A phenylalanine on a target loop sits at the heart of this site, with hydrophobic binder side chains gathered around its ring. The target is a DUF4432 domain-containing protein from an unclassified Paenibacillus, possibly just one domain of it, and the binder is an 83-residue minibinder. All structures and effects on binding here are computed, judged from how a predicted interface scores, and none is measured.

Target sequence: MVEVAPIVLRSHSLEVIVRKPGTNYNGTRFDWTGWVSSITLHNRHTFCTDESLTPGEGTGGSGLCNEFGIFQPIGYEEALPGGQFPKLGVGLLTRPDEASYKFSRPYMVEPFFIETKADESKVTFTVHAHPCNGYAAKLVKTLSVKDNLLSIAYELINLGEKTIVTHEYCHNFVAIDGNPLGPDYRLKLPMTPTSEPSSPLDFKDGDMTWAYTPEQPFYSGLSGPFPPGLQWELTHKSGVGMRESVDFSPGFIALWGNAHVISPEVFMEIAALSGQTIRWIRQFDFFEHHMEGRTGR

Starting binder: MRLDEDGRAEREYEIDDFDVRFTLELEDDELTVTMTNLDSGTSHSKTISIDDLRERFVDGDLPVFGLLPPPFRRLLQDLIEQS

The two are predicted to dock like this:
């Protein structure tokens, strides 16, 4: 592969670094397009970190990257051993045996053809359809920056004969200014969760806090439906923060994290009939000196 | 995927750093889906009648169970089409 410089998106206040598909990541878990590896606000504050701080450990996630089919890709159970199945945003993967899908397992990949068109503030990725076992999907993902806002617009076109039933979520590997997760962070959600928190999470007046830096990974979830709009807001005591809004009604919000990283994950549920186009938008707002009472709701 | 003779289907998945188990149970036309975190023992369930599920599926809105693996979603589709 040719080694190339990453894509840089800029506004007056934001610099967003987007990986080119097939560079720095050759795995099959995460979508190769629209991978945000770095976000800098006012040339000063950073928001992205890695899945693991130990090189080679984990599945290679970092920054804002998304995944289709966390449990299993479309067509996996329909593929015979030695046959192929599609992983949206990646390529055609080979099913090696009768075992269940595991995203941590390496799969042989035939990459999709991906076209990239970029300018100073916007990049569009077009993942062309590659027919496989009755599935064929075209994915168009557009990232744009304006002021303090990063917008990600998705268009999924089912060009195949089979219905596409899956999930998409952005795995947000976040740390504000490299600060470890702990009591200096607050996380707001649209609703108070009904499930028990897993590890060091605490709930006070509708906000999540952490009593101490986690000593091991944790995972928690909130079942929806949730209304469209603001889904979560993360702030640090420094006054720096970020929030995500969506134009769909999520069915689930997951919260994953470890000592160095927090990942609020808003799930888009997809059921695309043959010939149908599904569209959705995620918007991330980055701020300094959090503006109380202005949530966008 | 199919329900067994007791009206039950079960499968384990990997989610981030955890193993989870999904269980679907059909009893008296009510469907219960349970997700269990195998590392913590914590579980979450939701129950819906087949009639309510059919109504939501026709409307194209499927968030009723939150995070649901595709084999279970396909099983639900088969159940409402057969009833």
């Amino acid at each position: 592969m040719v080694e190339v410089a990453p894509i840089v998106l800029r506004s007056h206040s934001l610099e967003v670094i987007v990986r080119k598909p097939g560079t720095n990541y050759n795995g099959t878990r995460f979508d190769w397009t629209g991978w945000v590896s770095s976000i800098t606000l006012h040339n000063r504050h950073t928001f992205c970190t890695d899945e693991s701080l130990t090189p080679g450990e984990g599945t290679g996630g970092s920054g804002l990257c998304n995944e289709f089919g966390i449990f299993q890709p479309i067509g996996y159970e329909e593929a015979l051993p030695g046959g192929q199945f599609p992983k949206l945003g990646v390529g055609l993967l080979t099913r090696p045996d009768e075992a269940s899908y595991k995203f941590s397992r390496p799969y042989m990949v035939e990459p999709f053809f991906i076209e990239t068109k970029a300018d100073e503030s916007k990049v569009t990725f077009t993942v062309h359809a590659h027919p496989c076992n009755g599935y064929a999907a075209k994915l168009v993902k557009t990232l744009s920056v304006k002021d303090n806002l990063l917008s990600i617009a998705y268009e999924l076109i089912n060009l195949g004969e089979k219905t596409i039933v899956t999930h998409e979520y952005c795995h947000n590997f976040v740390a504000i200014d490299g600060n470890p997760l702990g009591p200096d962070y607050r996380l707001k959600l649209p609703m108070t969760p009904t499930s028990e928190p897993s590890s060091p999470l605490d709930f006070k007046d509708g906000d999540m806090t952490w009593a101490y830096t986690p000593e091991q990974p944790f995972y928690s979830g909130l079942s929806g439906p949730f209304p469209p709009g603001l889904q979560w807001e993360l702030t640090h005591k420094s006054g720096v923060g970020m929030r995500e809004s969506v134009d769909f009604s999520p069915g689930f919000i997951a919260l994953w994290g470890n000592a160095h990283v927090i990942s609020p994950e808003v799930f888009m549920e997809i059921a695309a009939l043959s010939g149908q186009t599904i569209r959705w938008i995620r918007q991330f707002d980055f701020f300094e000196h959090h503006m109380e009472g202005r949530t966008g709701r | 995927m199919r329900l067994d003779e007791d009206g039950r289907a079960e499968r384990e998945y990997e989610i981030d750093d955890f193993d989870v188990r999904f269980t679907l149970e059909l009893e008296d036309d009510e469907l219960t889906v349970t997700m269990t975190n195998l590392d913590s023992g914590t579980s979450h369930s939701k129950t819906i009648s087949i009639d309510d599920l059919r109504e939501r599926f026709v409307d194209g809105d499927l968030p009723v169970f939150g995070l649901l693996p595709p084999p279970f979603r396909r099983l639900l589709q088969d159940l409402i089409e057969q009833s």

The binder's first strand runs past that ring, target Phe71, into a loop that reaches target Arg29, His171 and Trp256. A later loop covers target Phe252 and Phe267. Each variant is built on the best design so far, the template.

Arg11→Glu with Tyr13→Arg, both in the first strand, scores below the template. Arg11 had a salt bridge to target Glu77, and Tyr13 lay against target Phe71. The variant cannot be placed reliably, so charge repulsion and lost aromatic packing are only plausible explanations.

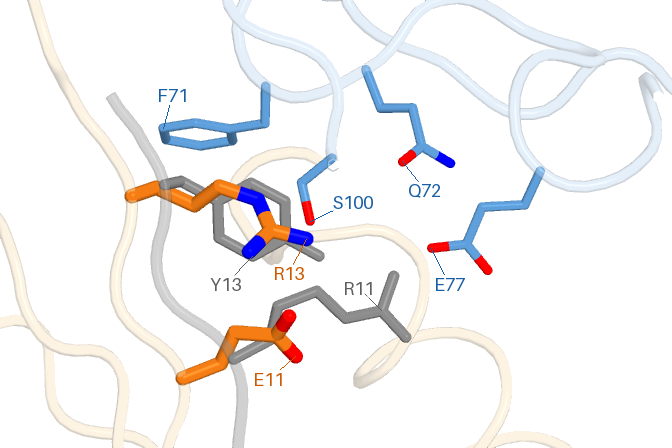
Arg11→Glu and Tyr13→Arg near target Phe71, Gln72 and Glu77, with old side chains gray, new ones orange and target residues blue. Dashes in these pictures mark polar contacts in a single prediction; the description keeps to bonds found in a majority of the models.

Glu14→Gln with Pro69→Met also lands below the template. In the first strand, Glu14 touched target Lys102 and hydrogen-bonded to target Ser104 and the Phe103 backbone, while the loop residue Pro69 met target Phe71. With no trustworthy model of the new complex, neither substitution can be singled out.

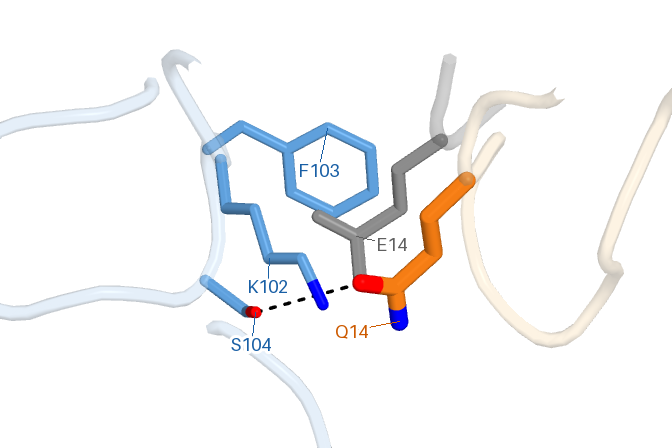
Glu14→Gln beside target Lys102, Phe103 and Ser104.

Tyr13→Val, on its own, scores below the template. Its binding geometry is uncertain, but a short, branched valine probably cannot cover target Phe71 as the tyrosine ring does.

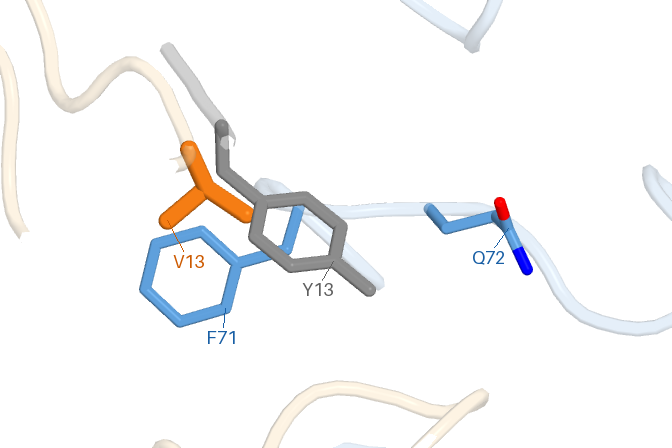
Tyr13→Val with target Phe71 and Gln72.

Arg73→Lys, in the second helix, scores about level with the template and is not kept. Lysine preserves both the salt bridge to target Glu269 and the contact with target Val165, suggesting that either long, positive side chain serves.

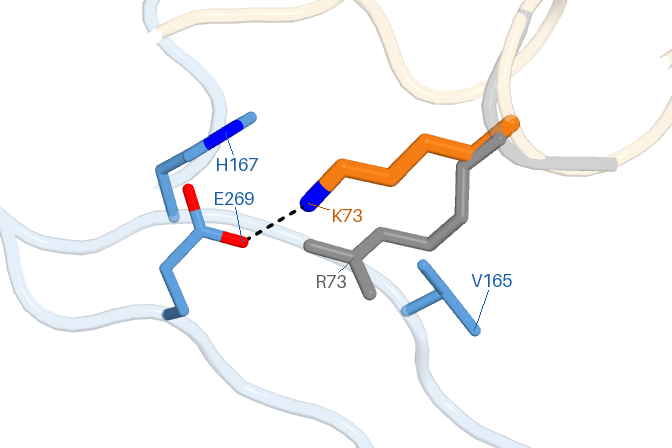
Arg73→Lys near target Val165, His167 and Glu269.

Pairing Phe22→Lys with Pro71→Tyr puts the score below the template's. Phe22, in the second strand, rested against target Phe71, whereas the binder's Pro71, in the second helix, only grazed target Gln72 and Glu77. Putting a charge beside the target's ring may be costly, though the paired change yields no dependable pose to check.

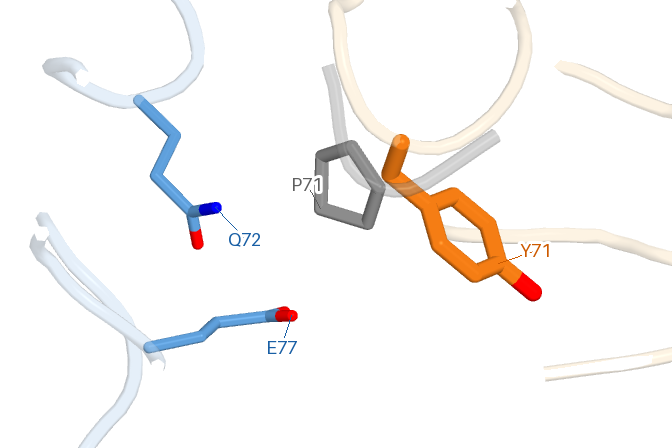
Binder Pro71→Tyr near target Gln72 and Glu77.

Asp17→Phe, in the loop after the first strand, scores below the template. Aspartate touched target Pro217 and Trp256 and hydrogen-bonded to the latter. The new arrangement is unresolved, but a phenyl ring cannot make that bond and may be too bulky.

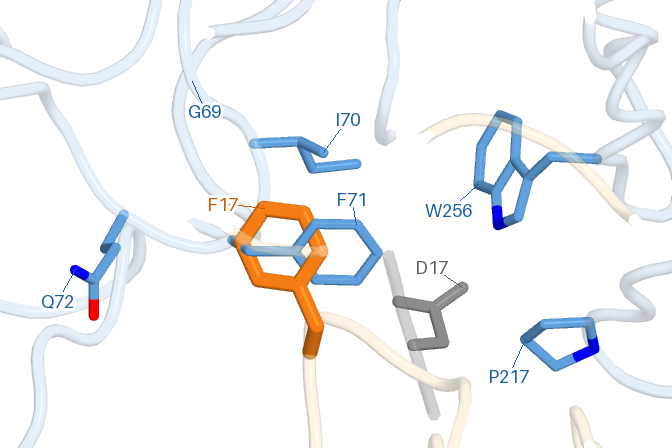
Asp17→Phe laid onto the earlier design's pose, with target Phe71, Pro217 and Trp256.

Glu14→Gln with Asp16→Glu scores far above the template, and both are carried forward. Gln14 keeps the hydrogen bonds to target Phe103 and Ser104 but leaves target Lys102. In the loop, Glu16 retains aspartate's target partners: a salt bridge to Arg29, a hydrogen bond to His171, and packing against Tyr219 and Trp256. It also lies against His171, although the like charge of target Glu265 remains close and binder Asp17 loses its packing against Trp256. The extra methylene may seat the carboxylate better, but neither substitution is tested alone.

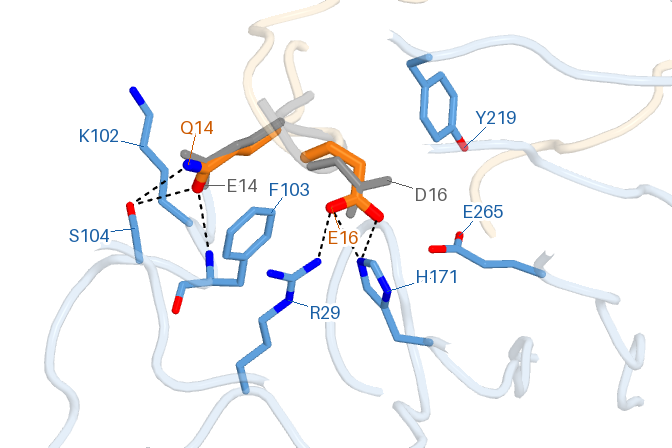
Asp16→Glu and Glu14→Gln with target Arg29, Phe103, Ser104, His171 and Glu265.

Leu67→Lys, in the later loop, falls far below the new template. Leucine nestled among target Ile70, Phe71, His167, Phe252 and Phe267; lysine reaches only Phe252 and Phe267, and binder Pro63 parts from target Pro225. This largely hydrophobic patch seems poorly suited to a charged tip.

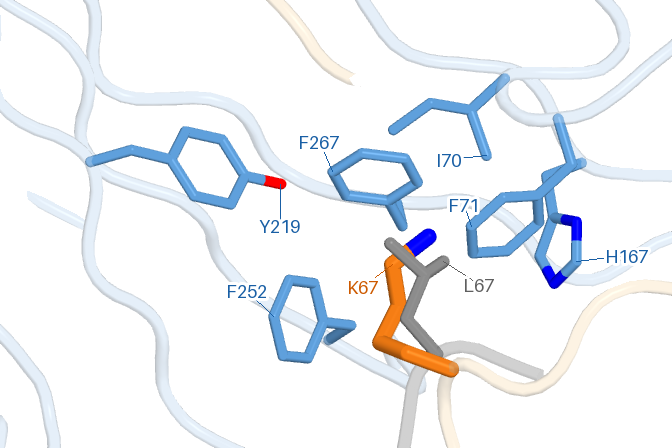
Leu67→Lys among target Ile70, Phe71, His167, Phe252 and Phe267.

Met35→Lys with Leu68→Ile scores above the template and replaces it. Position 35, in the third strand, has no stable target contact just before or after the change. In the loop, Leu68 made a backbone hydrogen bond to target His167, while Ile68 merely brushes that histidine and target Phe71. Binder Gln14 gains contact with target Lys102, but the contacts do not clearly explain the improvement.

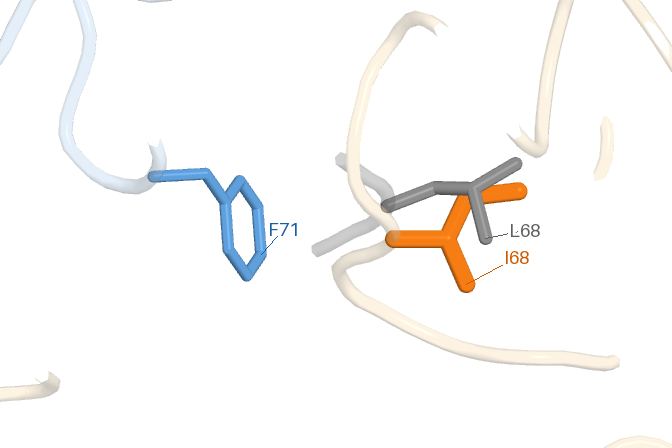
Leu68→Ile beside target Phe71.

With Tyr13→Asn and Glu16→Asp, the score drops far below the template's. Tyr13 had covered target Phe71 and Gln72, and Glu16 had engaged target Arg29 and His171; the variant has no reliable placement. Losing the ring and shortening the acid could both contribute, consistent with the earlier results at these positions.

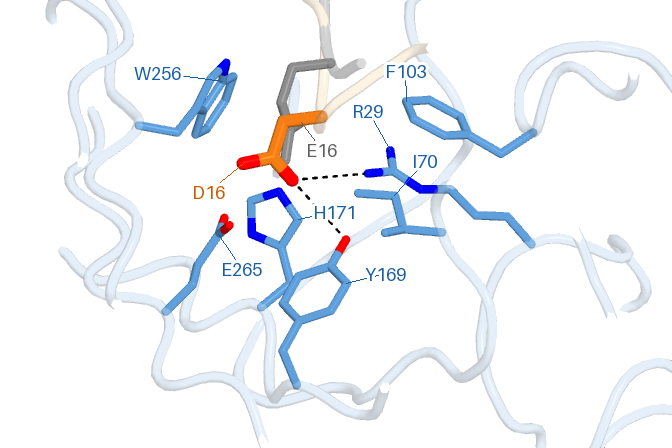
Glu16→Asp with target Arg29, His171, Trp256 and Glu265.

Arg11→His with Glu16→Met likewise scores far below the template. His11 trades the salt bridge with target Glu77 for a hydrogen bond to target Gln72. Met16 leans on target Pro217 and Tyr219 but lacks the links to Arg29 and His171. Binder Asp17 and Leu67 also lose touch with target Pro217 and Ile70, respectively. The missing charge pairs are a likely cause, though their shares cannot be separated.

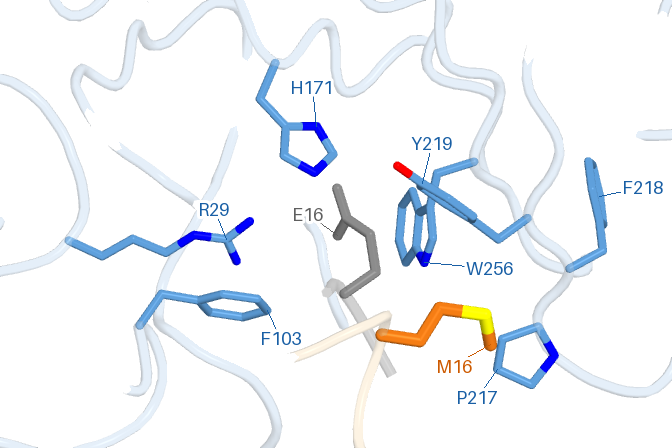
Glu16→Met near target Arg29, His171, Pro217 and Tyr219.

The adjacent substitutions Glu16→Phe and Asp17→Pro together score below the template. Phe16 only skims target Phe103 and Tyr219, giving up glutamate's polar bonds. Pro17 sits against target Tyr219 and Trp256 without aspartate's hydrogen bond, and binder Ile15 and Leu67 slip off target Tyr219 and Ile70, respectively. Nonpolar contact apparently does not replace this loop's polar network.

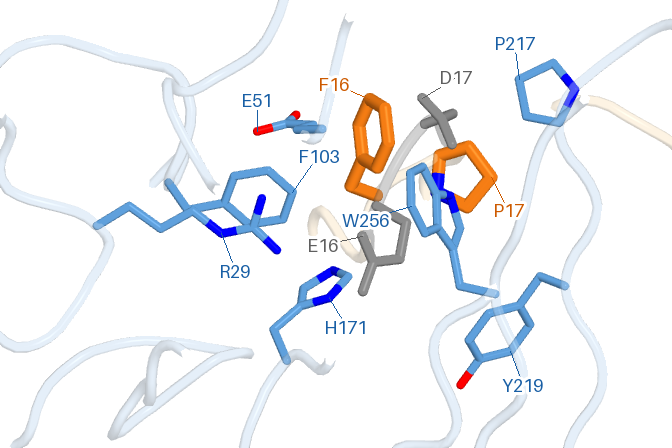
Glu16→Phe and Asp17→Pro with target Arg29, His171, Tyr219 and Trp256.

Glu16→Trp with Ile68→Tyr comes in far below the template. Trp16 contacts target Pro217, Tyr219 and Trp256 but abandons Arg29 and His171, while Tyr68 hardly reaches target Ser223 and Phe252. The binder shifts: its Pro70 and Pro71 move onto target Phe71, its Phe22 comes off that ring, and its Asp17 loses target Pro217 and Trp256. Either larger side chain could drive the rearrangement.

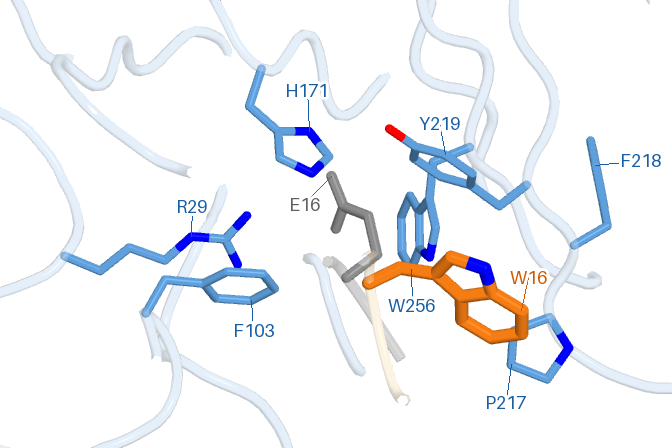
Glu16→Trp among target Arg29, His171, Pro217, Tyr219 and Trp256.

Arg74→Leu, in the second helix, scores above the template and is kept. Arginine had no consistent partner, whereas leucine settles against target Val165, and binder Ile15 picks up target Ile70. This lone substitution earns the credit, probably by extending hydrophobic contact onto the valine.

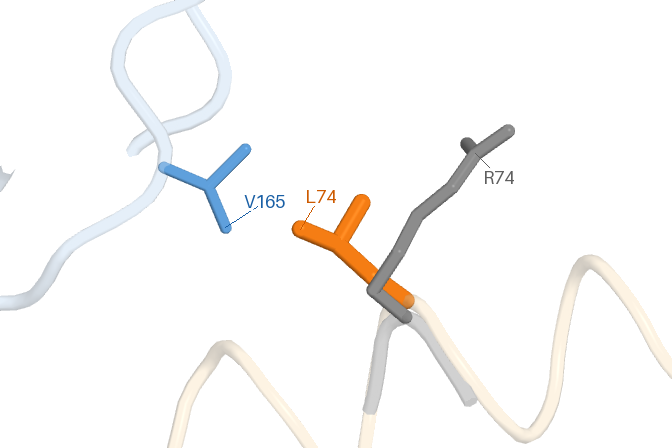
Arg74→Leu beside target Val165.

Thr42→Val with Pro69→Leu scores far below the updated template. Position 42, in the fourth strand, makes no lasting target contact either way, and Leu69 still meets target Phe71. The binder moves, however, breaking the salt bridge from its Glu16 to target Arg29 and separating its Tyr13 and Ile15 from target Gln72 and Ile70, respectively. Proline's rigidity may hold the loop in shape, which would fit the earlier methionine variant, but neither variant isolates it.

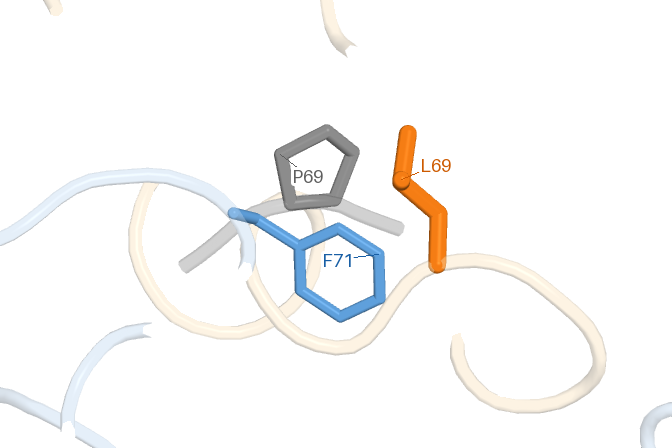
Pro69→Leu near target Phe71, with the old binder laid onto the new pose.

Leu67→Ser leaves the score far below the template's. Serine keeps target Phe252 but loses Phe71, His167 and Phe267, and binder Ile15 loses target Ile70. Together with the lysine result, this suggests that the patch needs nonpolar bulk.

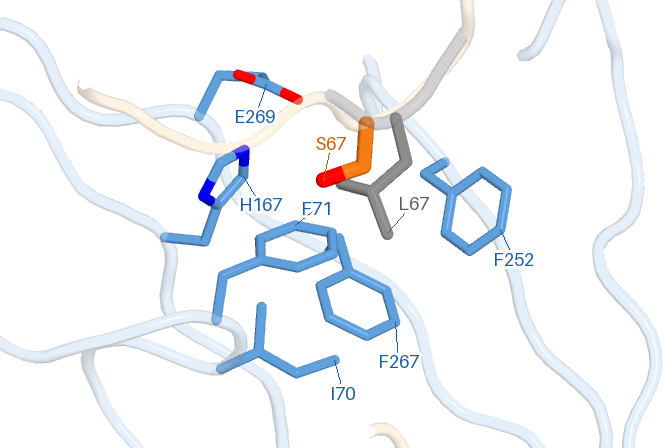
Leu67→Ser among target Phe71, His167, Phe252 and Phe267.

The best design overall carries Glu14→Gln, Asp16→Glu, Met35→Lys, Leu68→Ile and Arg74→Leu. It scores far above the start, and its interface is predicted with confidence.

Final binder: MRLDEDGRAEREYQIEDFDVRFTLELEDDELTVTKTNLDSGTSHSKTISIDDLRERFVDGDLPVFGLIPPPFRLLLQDLIEQS

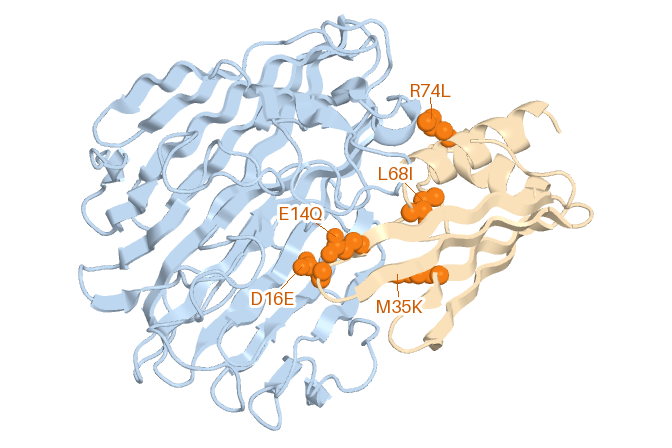
The whole final complex, with the target pale blue, the binder pale orange and side chains that differ from the start as orange spheres.

For this target, the predictions favor a hydrophobic collar around its Phe71, supplied by binder Tyr13, Ile15, Phe22, Leu67 and Pro69. Single substitutions give the clearest support to an aromatic ring at 13, leucine at 67 and leucine at 74, facing target Val165. Proline at 69 looks worth preserving, while the individual value of Lys35 and Ile68 is unclear.

Around that core, they favor matched polar partners: glutamate at 16 for target Arg29 and His171, aspartate at 17 for target Trp256, glutamine at 14 for target Phe103 and Ser104, arginine at 11 for target Glu77, and arginine or lysine at 73 for target Glu269. The evidence at 11, 14 and 16 comes only from paired substitutions. The predictions argue against charged or small polar residues at 67, removing the rings at 13 or 22, and swapping the acids at 16 and 17 for hydrophobic side chains, however aromatic their surroundings look.